# Editing a nanobody against the metalloprotease SPCC1442.07c

The target is the ubiquitin and WLM domain-containing metalloprotease SPCC1442.07c of Schizosaccharomyces pombe.

Target sequence: GSIYTFNELVVLDYPHKDRALRYLERLRDDTGIKKIMDSHRWTVPLLSEMDPAEHTRHDSKTLGLNHNQGAHIELRLRTDRYDGFRDYKTVKSTLIHQLTHNVHGEHDSSFWELFRQLTKEADAADLL

Starting nanobody, numbered sequentially along the chain: EVQLVESGGGLVQAGGSLRLSCVASGIISDDHSHAWYRQPPGNERDWVATIFLDIGVYADSVKGRFTVSRDNAKNTLYLQMNSLEPEDTATYYCWDDNRKIWGQGTLVTVSS

Computed backbone of the complex, before any changes:
Amino acid sequence: GSIYTFNELVVLDYPHKDRALRYLERLRDDTGIKKIMDSHRWTVPLLSEMDPAEHTRHDSKTLGLNHNQGAHIELRLRTDRYDGFRDYKTVKSTLIHQLTHNVHGEHDSSFWELFRQLTKEADAADLL
Amino acid sequence: EVQLVESGGGLVQAGGSLRLSCVASGIISDDHSHAWYRQPPGNERDWVATIFLDIGVYADSVKGRFTVSRDNAKNTLYLQMNSLEPEDTATYYCWDDNRKIWGQGTLVTVSS
């Protein structure tokens, strides 16, 4: 398979963790995500589930984080530590947002321009 | 304020090993993204390894030779470096990406 992918998928040890793992696998294998990863030659060594509770983060309302310029991306998959999961389309958009941070650290005009472009690339690939 | 202090650097022959330590003055949480970086002479800092929930991930240039680990009881991160090459010569830095703090660095020199 392509080397432009997410190498390790890690979920937290909460109920329904097999569903959380399948969620990350769905994102990794998403046609649009695969397309933008290939086009931009991105490899993300670690993609992980973000804890839905505030105790483990300085901003628990954050939906995703990009650590070390894409070496480690976290995504909030859940609304709670049990069986609440966020809408797929919203989480996919969050992932594209975090991938944009591979290039732009600040939310300036260049960031948003790239985010919109990546979203268009992913959407176009889904139609094929 | 949390501080990070690296130690364990030094001069080593190619093929040798070193273990770097990074001691934090505060609590190290396993759900933080902690990393090692290195800065070769005259170059930018390069990502080396990250540890999160006891899962280590590595730059291609060090895979199979370096191992990152954490001892939460001692508030210490480790980088075990084996099969060292002259290209590994650099100042090595500990980084807490959640707190956005760097250590002061420890120099590793690998002689051929």

All structures and binding changes described here are computed predictions, not experimental observations.

## D31→Y

The binder's D31, in CDR1, forms a salt bridge with target R57. Carrying D31→Y, the nanobody is predicted to bind more strongly than the starting design, and the edit is kept. Y31 rests against target L12 and D51, while binder F52 trades target E74 for V10 and L12. The added nonpolar packing probably outweighs the lost salt bridge.

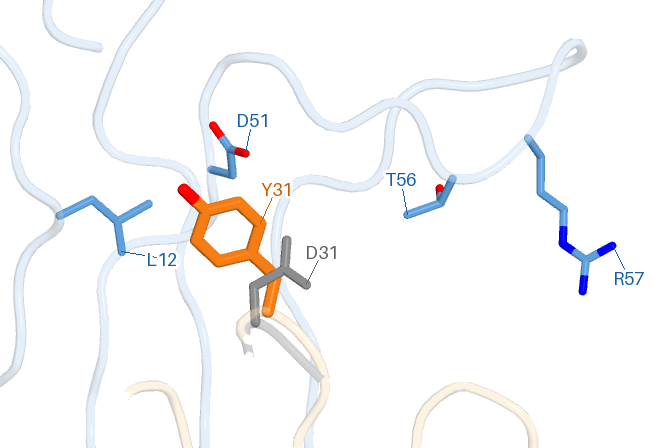
D31→Y, with the old side chain gray, the new one orange, and target L12, D51, T56 and R57 blue. In every panel, a dashed line is a polar contact in that particular model; some don't hold up in repeat predictions, and the text doesn't count them.

## D30→N + D54→T

Neither binder D30, in CDR1, nor D54, in CDR2, touches the target steadily. For this variant, predicted affinity rises relative to the best design so far, and both edits stay. The new residues also lack steady contacts, but binder L53 now reaches target V10. Shedding negative charge near an acidic surface may help, though neither edit can be credited alone.

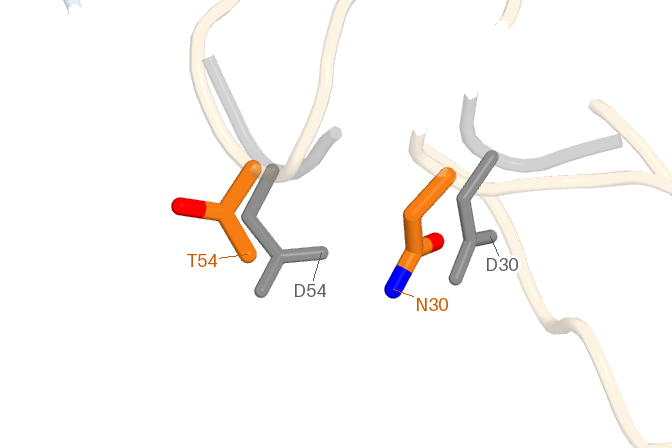
D30→N + D54→T, with no target residue near enough to draw.

## D97→T

In CDR3, binder D97 lies against target H67 and hydrogen-bonds to it. The modelled effect of D97→T is a reduction in binding, so aspartate stays. Threonine keeps the contact without the hydrogen bond. Binder S33 also loses target H67, and binder Y37 and W95 lose their bonds to target N68. A new bond from Y31 to the backbone of target D13 apparently cannot compensate.

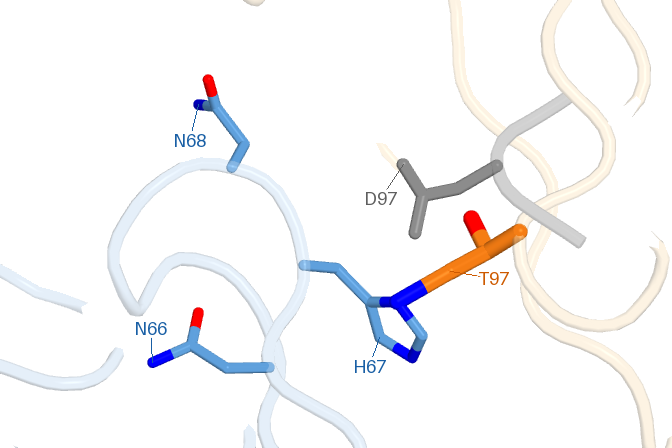
D97→T beside target N66, H67 and N68.

## Y31→D

This edit restores the original residue where binder Y31 touches target L12 and D51. The variant is predicted to engage the target far less strongly than the best design so far and is dropped. D31 sits close to target E54, binder F52 loses target L12, and binder L53 loses both V10 and L12. Charge repulsion and poorer packing probably act together.

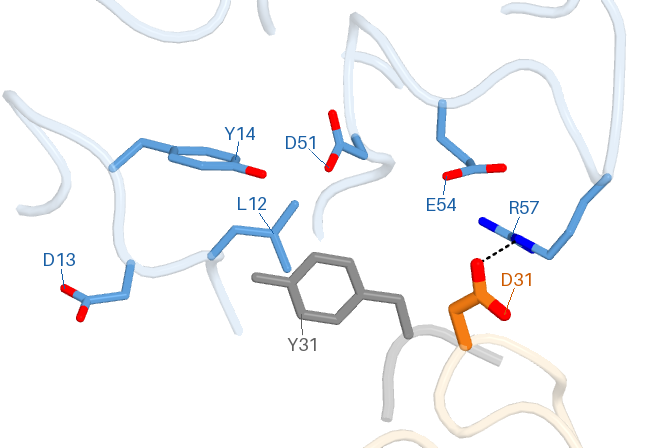
Y31→D among target L12, D13, Y14, D51, E54 and R57.

## Y31→A + V57→L

Binder Y31 contacts target L12 and D51, while V57, in CDR2, fits against target E8, P45 and L46. Carrying both edits, the nanobody is expected to be a much weaker binder, and neither is kept. Alanine only grazes target D51 and E74, leucine loses E8, and binder F52 and L53 give up contacts on the target's V10 and L12 patch. Lost packing is the likely cause, but either edit could be responsible.

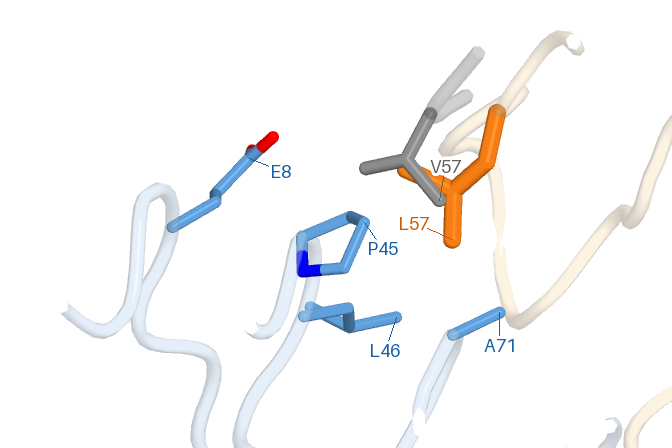
V57→L beside target E8, P45, L46 and A71.

## W95→N

The binder's W95, in CDR3, hydrogen-bonds to target N68. For the W95→N variant, computed affinity rises, making it the best design so far. N95 has no stable target contact, but binder N98 gains a hydrogen bond to target E74. The benefit seems indirect: removing the bulky ring may let CDR3 settle differently.

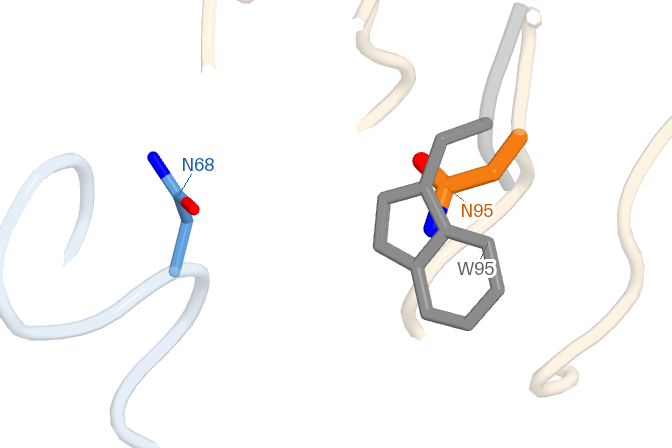
W95→N near target N68.

## D97→Y

An aromatic ring replaces binder D97, the hydrogen-bond partner of target H67. The predicted effect is a large reduction in binding, and the edit is rejected. Y97 lies against target L65 and H67 and bonds to the backbone of N66, but the bond to H67 is gone. Broader contact appears to be a poor substitute for that pairing.

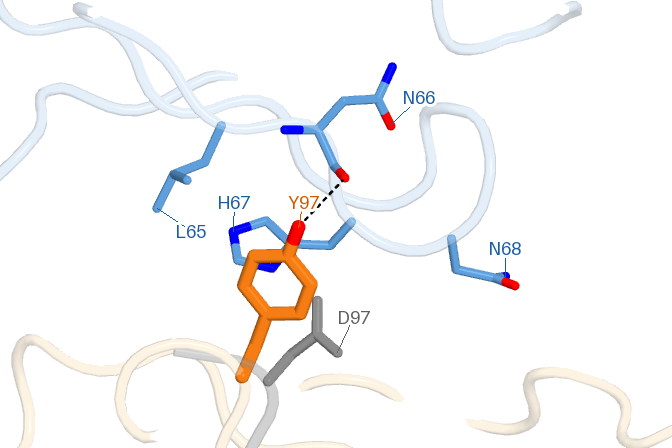
D97→Y with target L65, N66, H67 and N68.

## F52→E + L53→I

In CDR2, binder F52 spans target V10, L12, L46, S48 and H72, and its neighbour L53 shares V10 and L12. In the model, this variant engages the target far less strongly, so both edits are discarded. No reliable binding arrangement emerges, leaving the new contacts unknown. Burying a charge on a largely nonpolar patch is a plausible cost, although the edits are not separated.

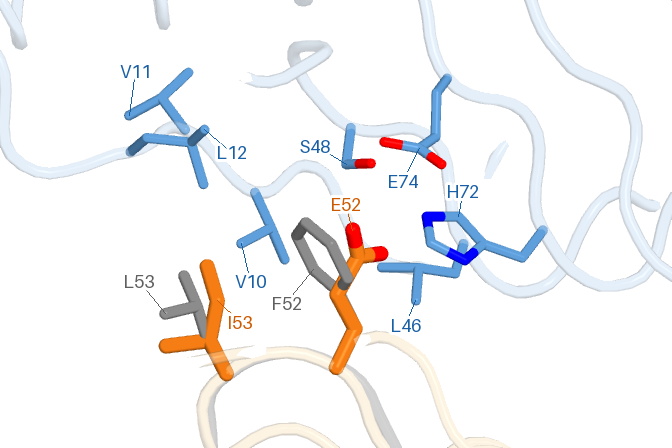
F52→E + L53→I laid onto the earlier design's pose, with target V10, L12, L46, S48 and H72 among the residues drawn.

## F52→H

Here binder F52 alone changes, putting a smaller, more polar ring on the same target patch. Carrying F52→H, the nanobody is predicted to bind about as well as the best design so far, which keeps phenylalanine. Histidine retains target L46 and H72 but loses V10, L12 and S48, while contacts elsewhere are both gained and lost. A ring against L46 and H72 may be enough.

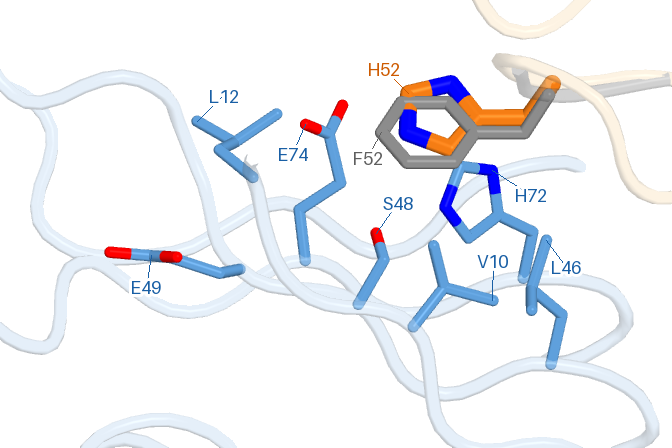
F52→H facing target V10, L12, L46, S48 and H72.

## F52→Y

This edit adds a hydroxyl to binder F52, whose contacts run from target V10 and L12 across to H72. For the F52→Y variant, modelled affinity stays roughly level, and phenylalanine again remains. Tyrosine holds target V10, L46, S48 and H72 but loses L12. This too suggests that the position accepts different aromatic rings.

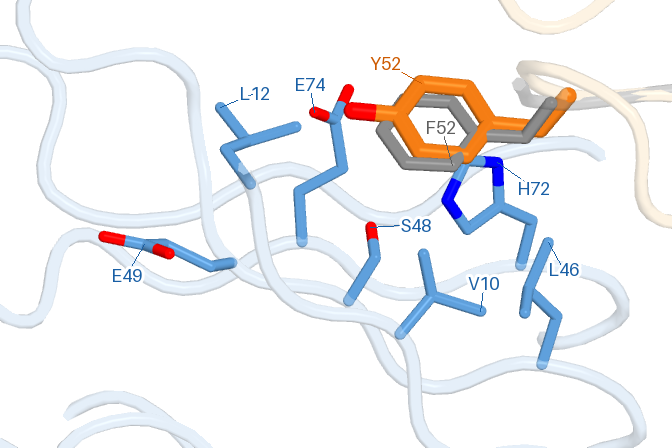
F52→Y facing target V10, L12, L46, S48 and H72.

## D97→L

Leucine resembles binder D97 in shape but lacks the carboxylate that pairs with target H67. The computed effect of D97→L is a large drop in binding, and the edit is set aside. L97 touches H67 without bonding to it, binder S33 loses H67, and binder V57 loses target L46. Shape alone seems insufficient here.

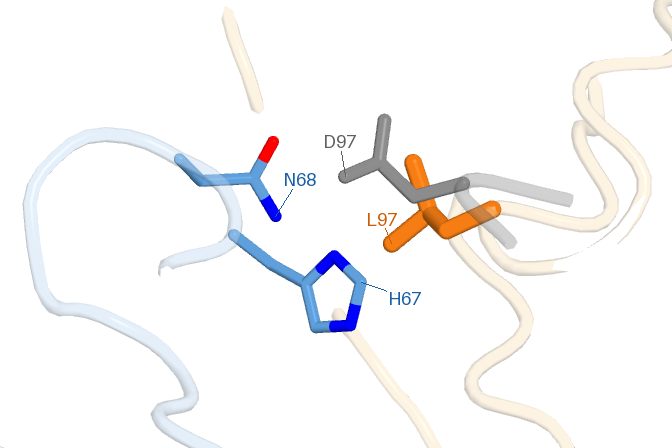
D97→L next to target H67 and N68.

## D97→I

Isoleucine, nonpolar and branched near the backbone, takes the place of binder D97 against target H67. This variant is expected to engage the target far less strongly, so D97 stays. The hydrogen bond again disappears, along with binder S33's contact with H67. All four replacements lose this bond, which makes it the likeliest common explanation.

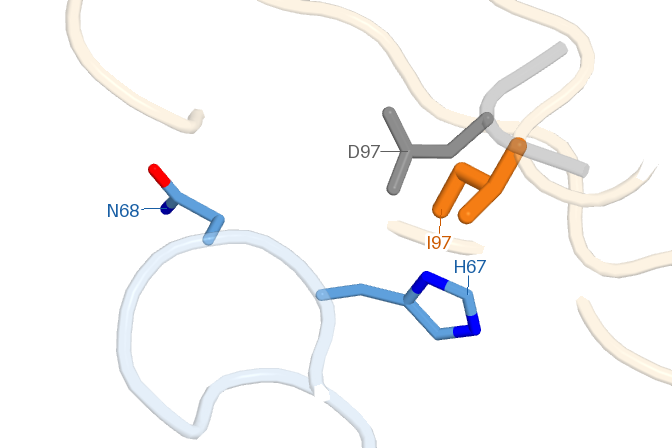
D97→I next to target H67 and N68.

## L53→F

The binder's L53 rests on target V10 and L12. Carrying L53→F, the nanobody is predicted to be a stronger binder than the best design so far, and the edit is carried forward. Phenylalanine keeps both contacts and extends to target D13. Its broad ring probably covers more of this nonpolar stretch, where a target strand runs into a loop.

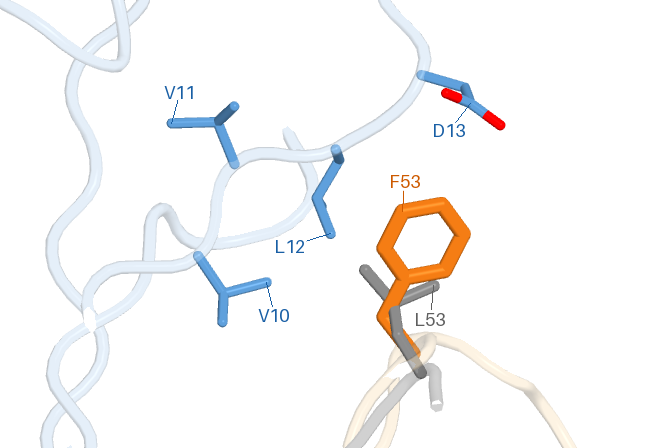
L53→F against target V10, V11, L12 and D13.

## F52→Y + N98→D

Binder F52 covers the patch around target L46 and H72, while N98, in CDR3, hydrogen-bonds to target E74. For this variant, predicted affinity falls, and neither edit is adopted. Y52 gains hydrogen bonds to target E74 and the backbone of E49 but leaves V10 and L46. D98 puts a negative charge beside E74. Since F52→Y alone was about neutral, repulsion is the likelier cause, although that comparison preceded L53→F and the tyrosine now sits differently.

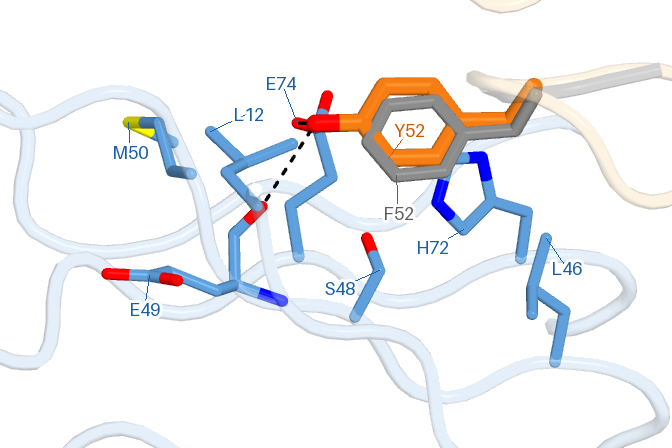
F52→Y with target L12, L46, S48, E49, H72 and E74.

## V57→M

The compact binder residue V57 contacts target E8, P45 and L46. The modelled effect of V57→M is a large reduction in binding, so valine stays. Methionine keeps only L46, and binder Y37, W47 and F53 lose their packing against target N68, A71 and V10, respectively. The longer side chain may unseat neighbouring parts of the interface, a reading that also fits the variant containing V57→L.

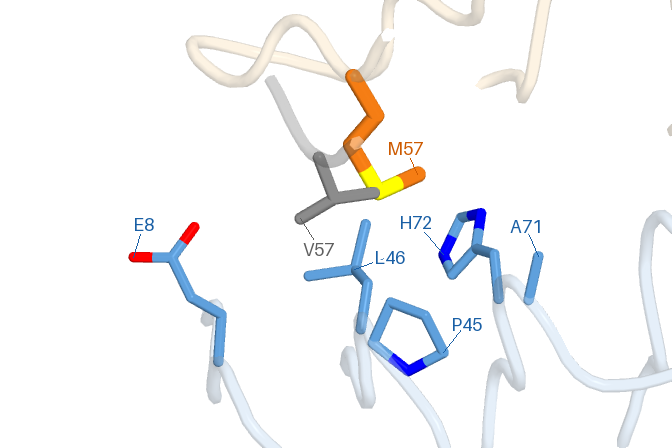
V57→M beside target E8, P45, L46, A71 and H72.

## Y31→T

In the best design so far, binder Y31 touches target L12, Y14 and D51 and hydrogen-bonds to the backbone of D13. The Y31→T variant is predicted to engage the target about as strongly, and tyrosine is retained. Threonine keeps L12 and D51 and forms its own hydrogen bond to D51. An uncharged side chain that reaches both residues appears sufficient, even without a ring.

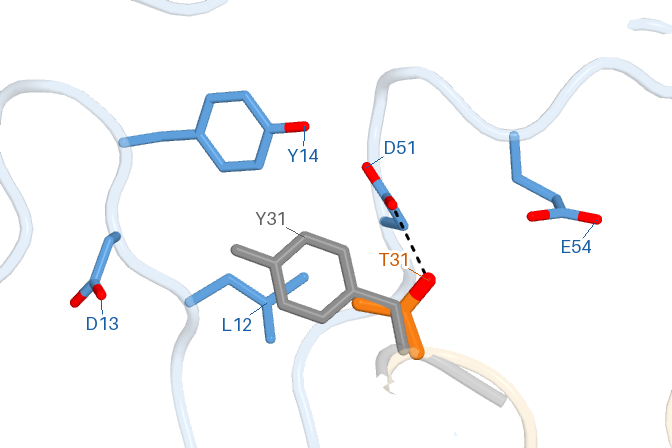
Y31→T among target L12, D13, Y14, D51 and E54.

## D30→N + D31→Y + L53→F + D54→T + W95→N

The best design overall combines these five edits. It is predicted to bind far better than the starting nanobody, and its interface is modelled with confidence.

Final sequence: EVQLVESGGGLVQAGGSLRLSCVASGIISNYHSHAWYRQPPGNERDWVATIFFTIGVYADSVKGRFTVSRDNAKNTLYLQMNSLEPEDTATYYCNDDNRKIWGQGTLVTVSS

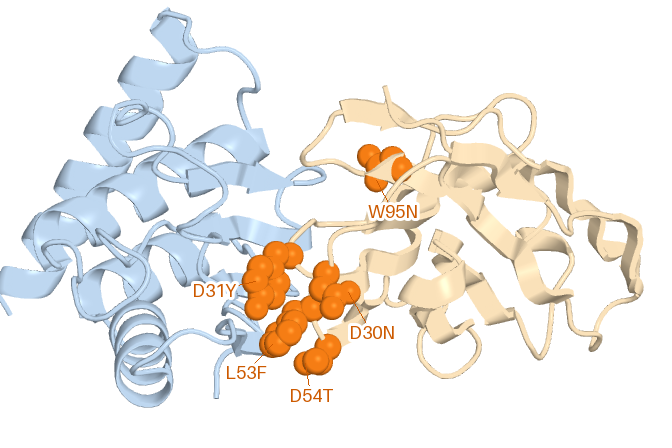
The whole final complex, with the target pale blue, the binder pale orange and the side chains that differ from the start as orange spheres.

The predictions favor a binder that covers the target's V10, L12 and L46 with CDR2. Binder position 52 suits an aromatic ring, with phenylalanine, tyrosine and histidine about equal. Position 53 does better with phenylalanine than leucine, and position 57 with compact valine. In CDR1, position 31 suits tyrosine or threonine against target L12 and D51.

Polar contacts complete the modelled interface. Binder D97 pairs with target H67 and tolerates none of the replacements tried, while binder N98 bonds to target E74. Asparagine is favored over tryptophan at binder position 95 despite making no steady contact. Binder H32, S33, Y37, W47 and I55 also touch the target, but their importance is untested.

The predictions argue against losing the aspartate at binder position 97, lengthening the side chain at 57, or placing a negative charge at 31. Acidic residues at 52 and 98 also look unfavorable, though that evidence comes only from paired edits.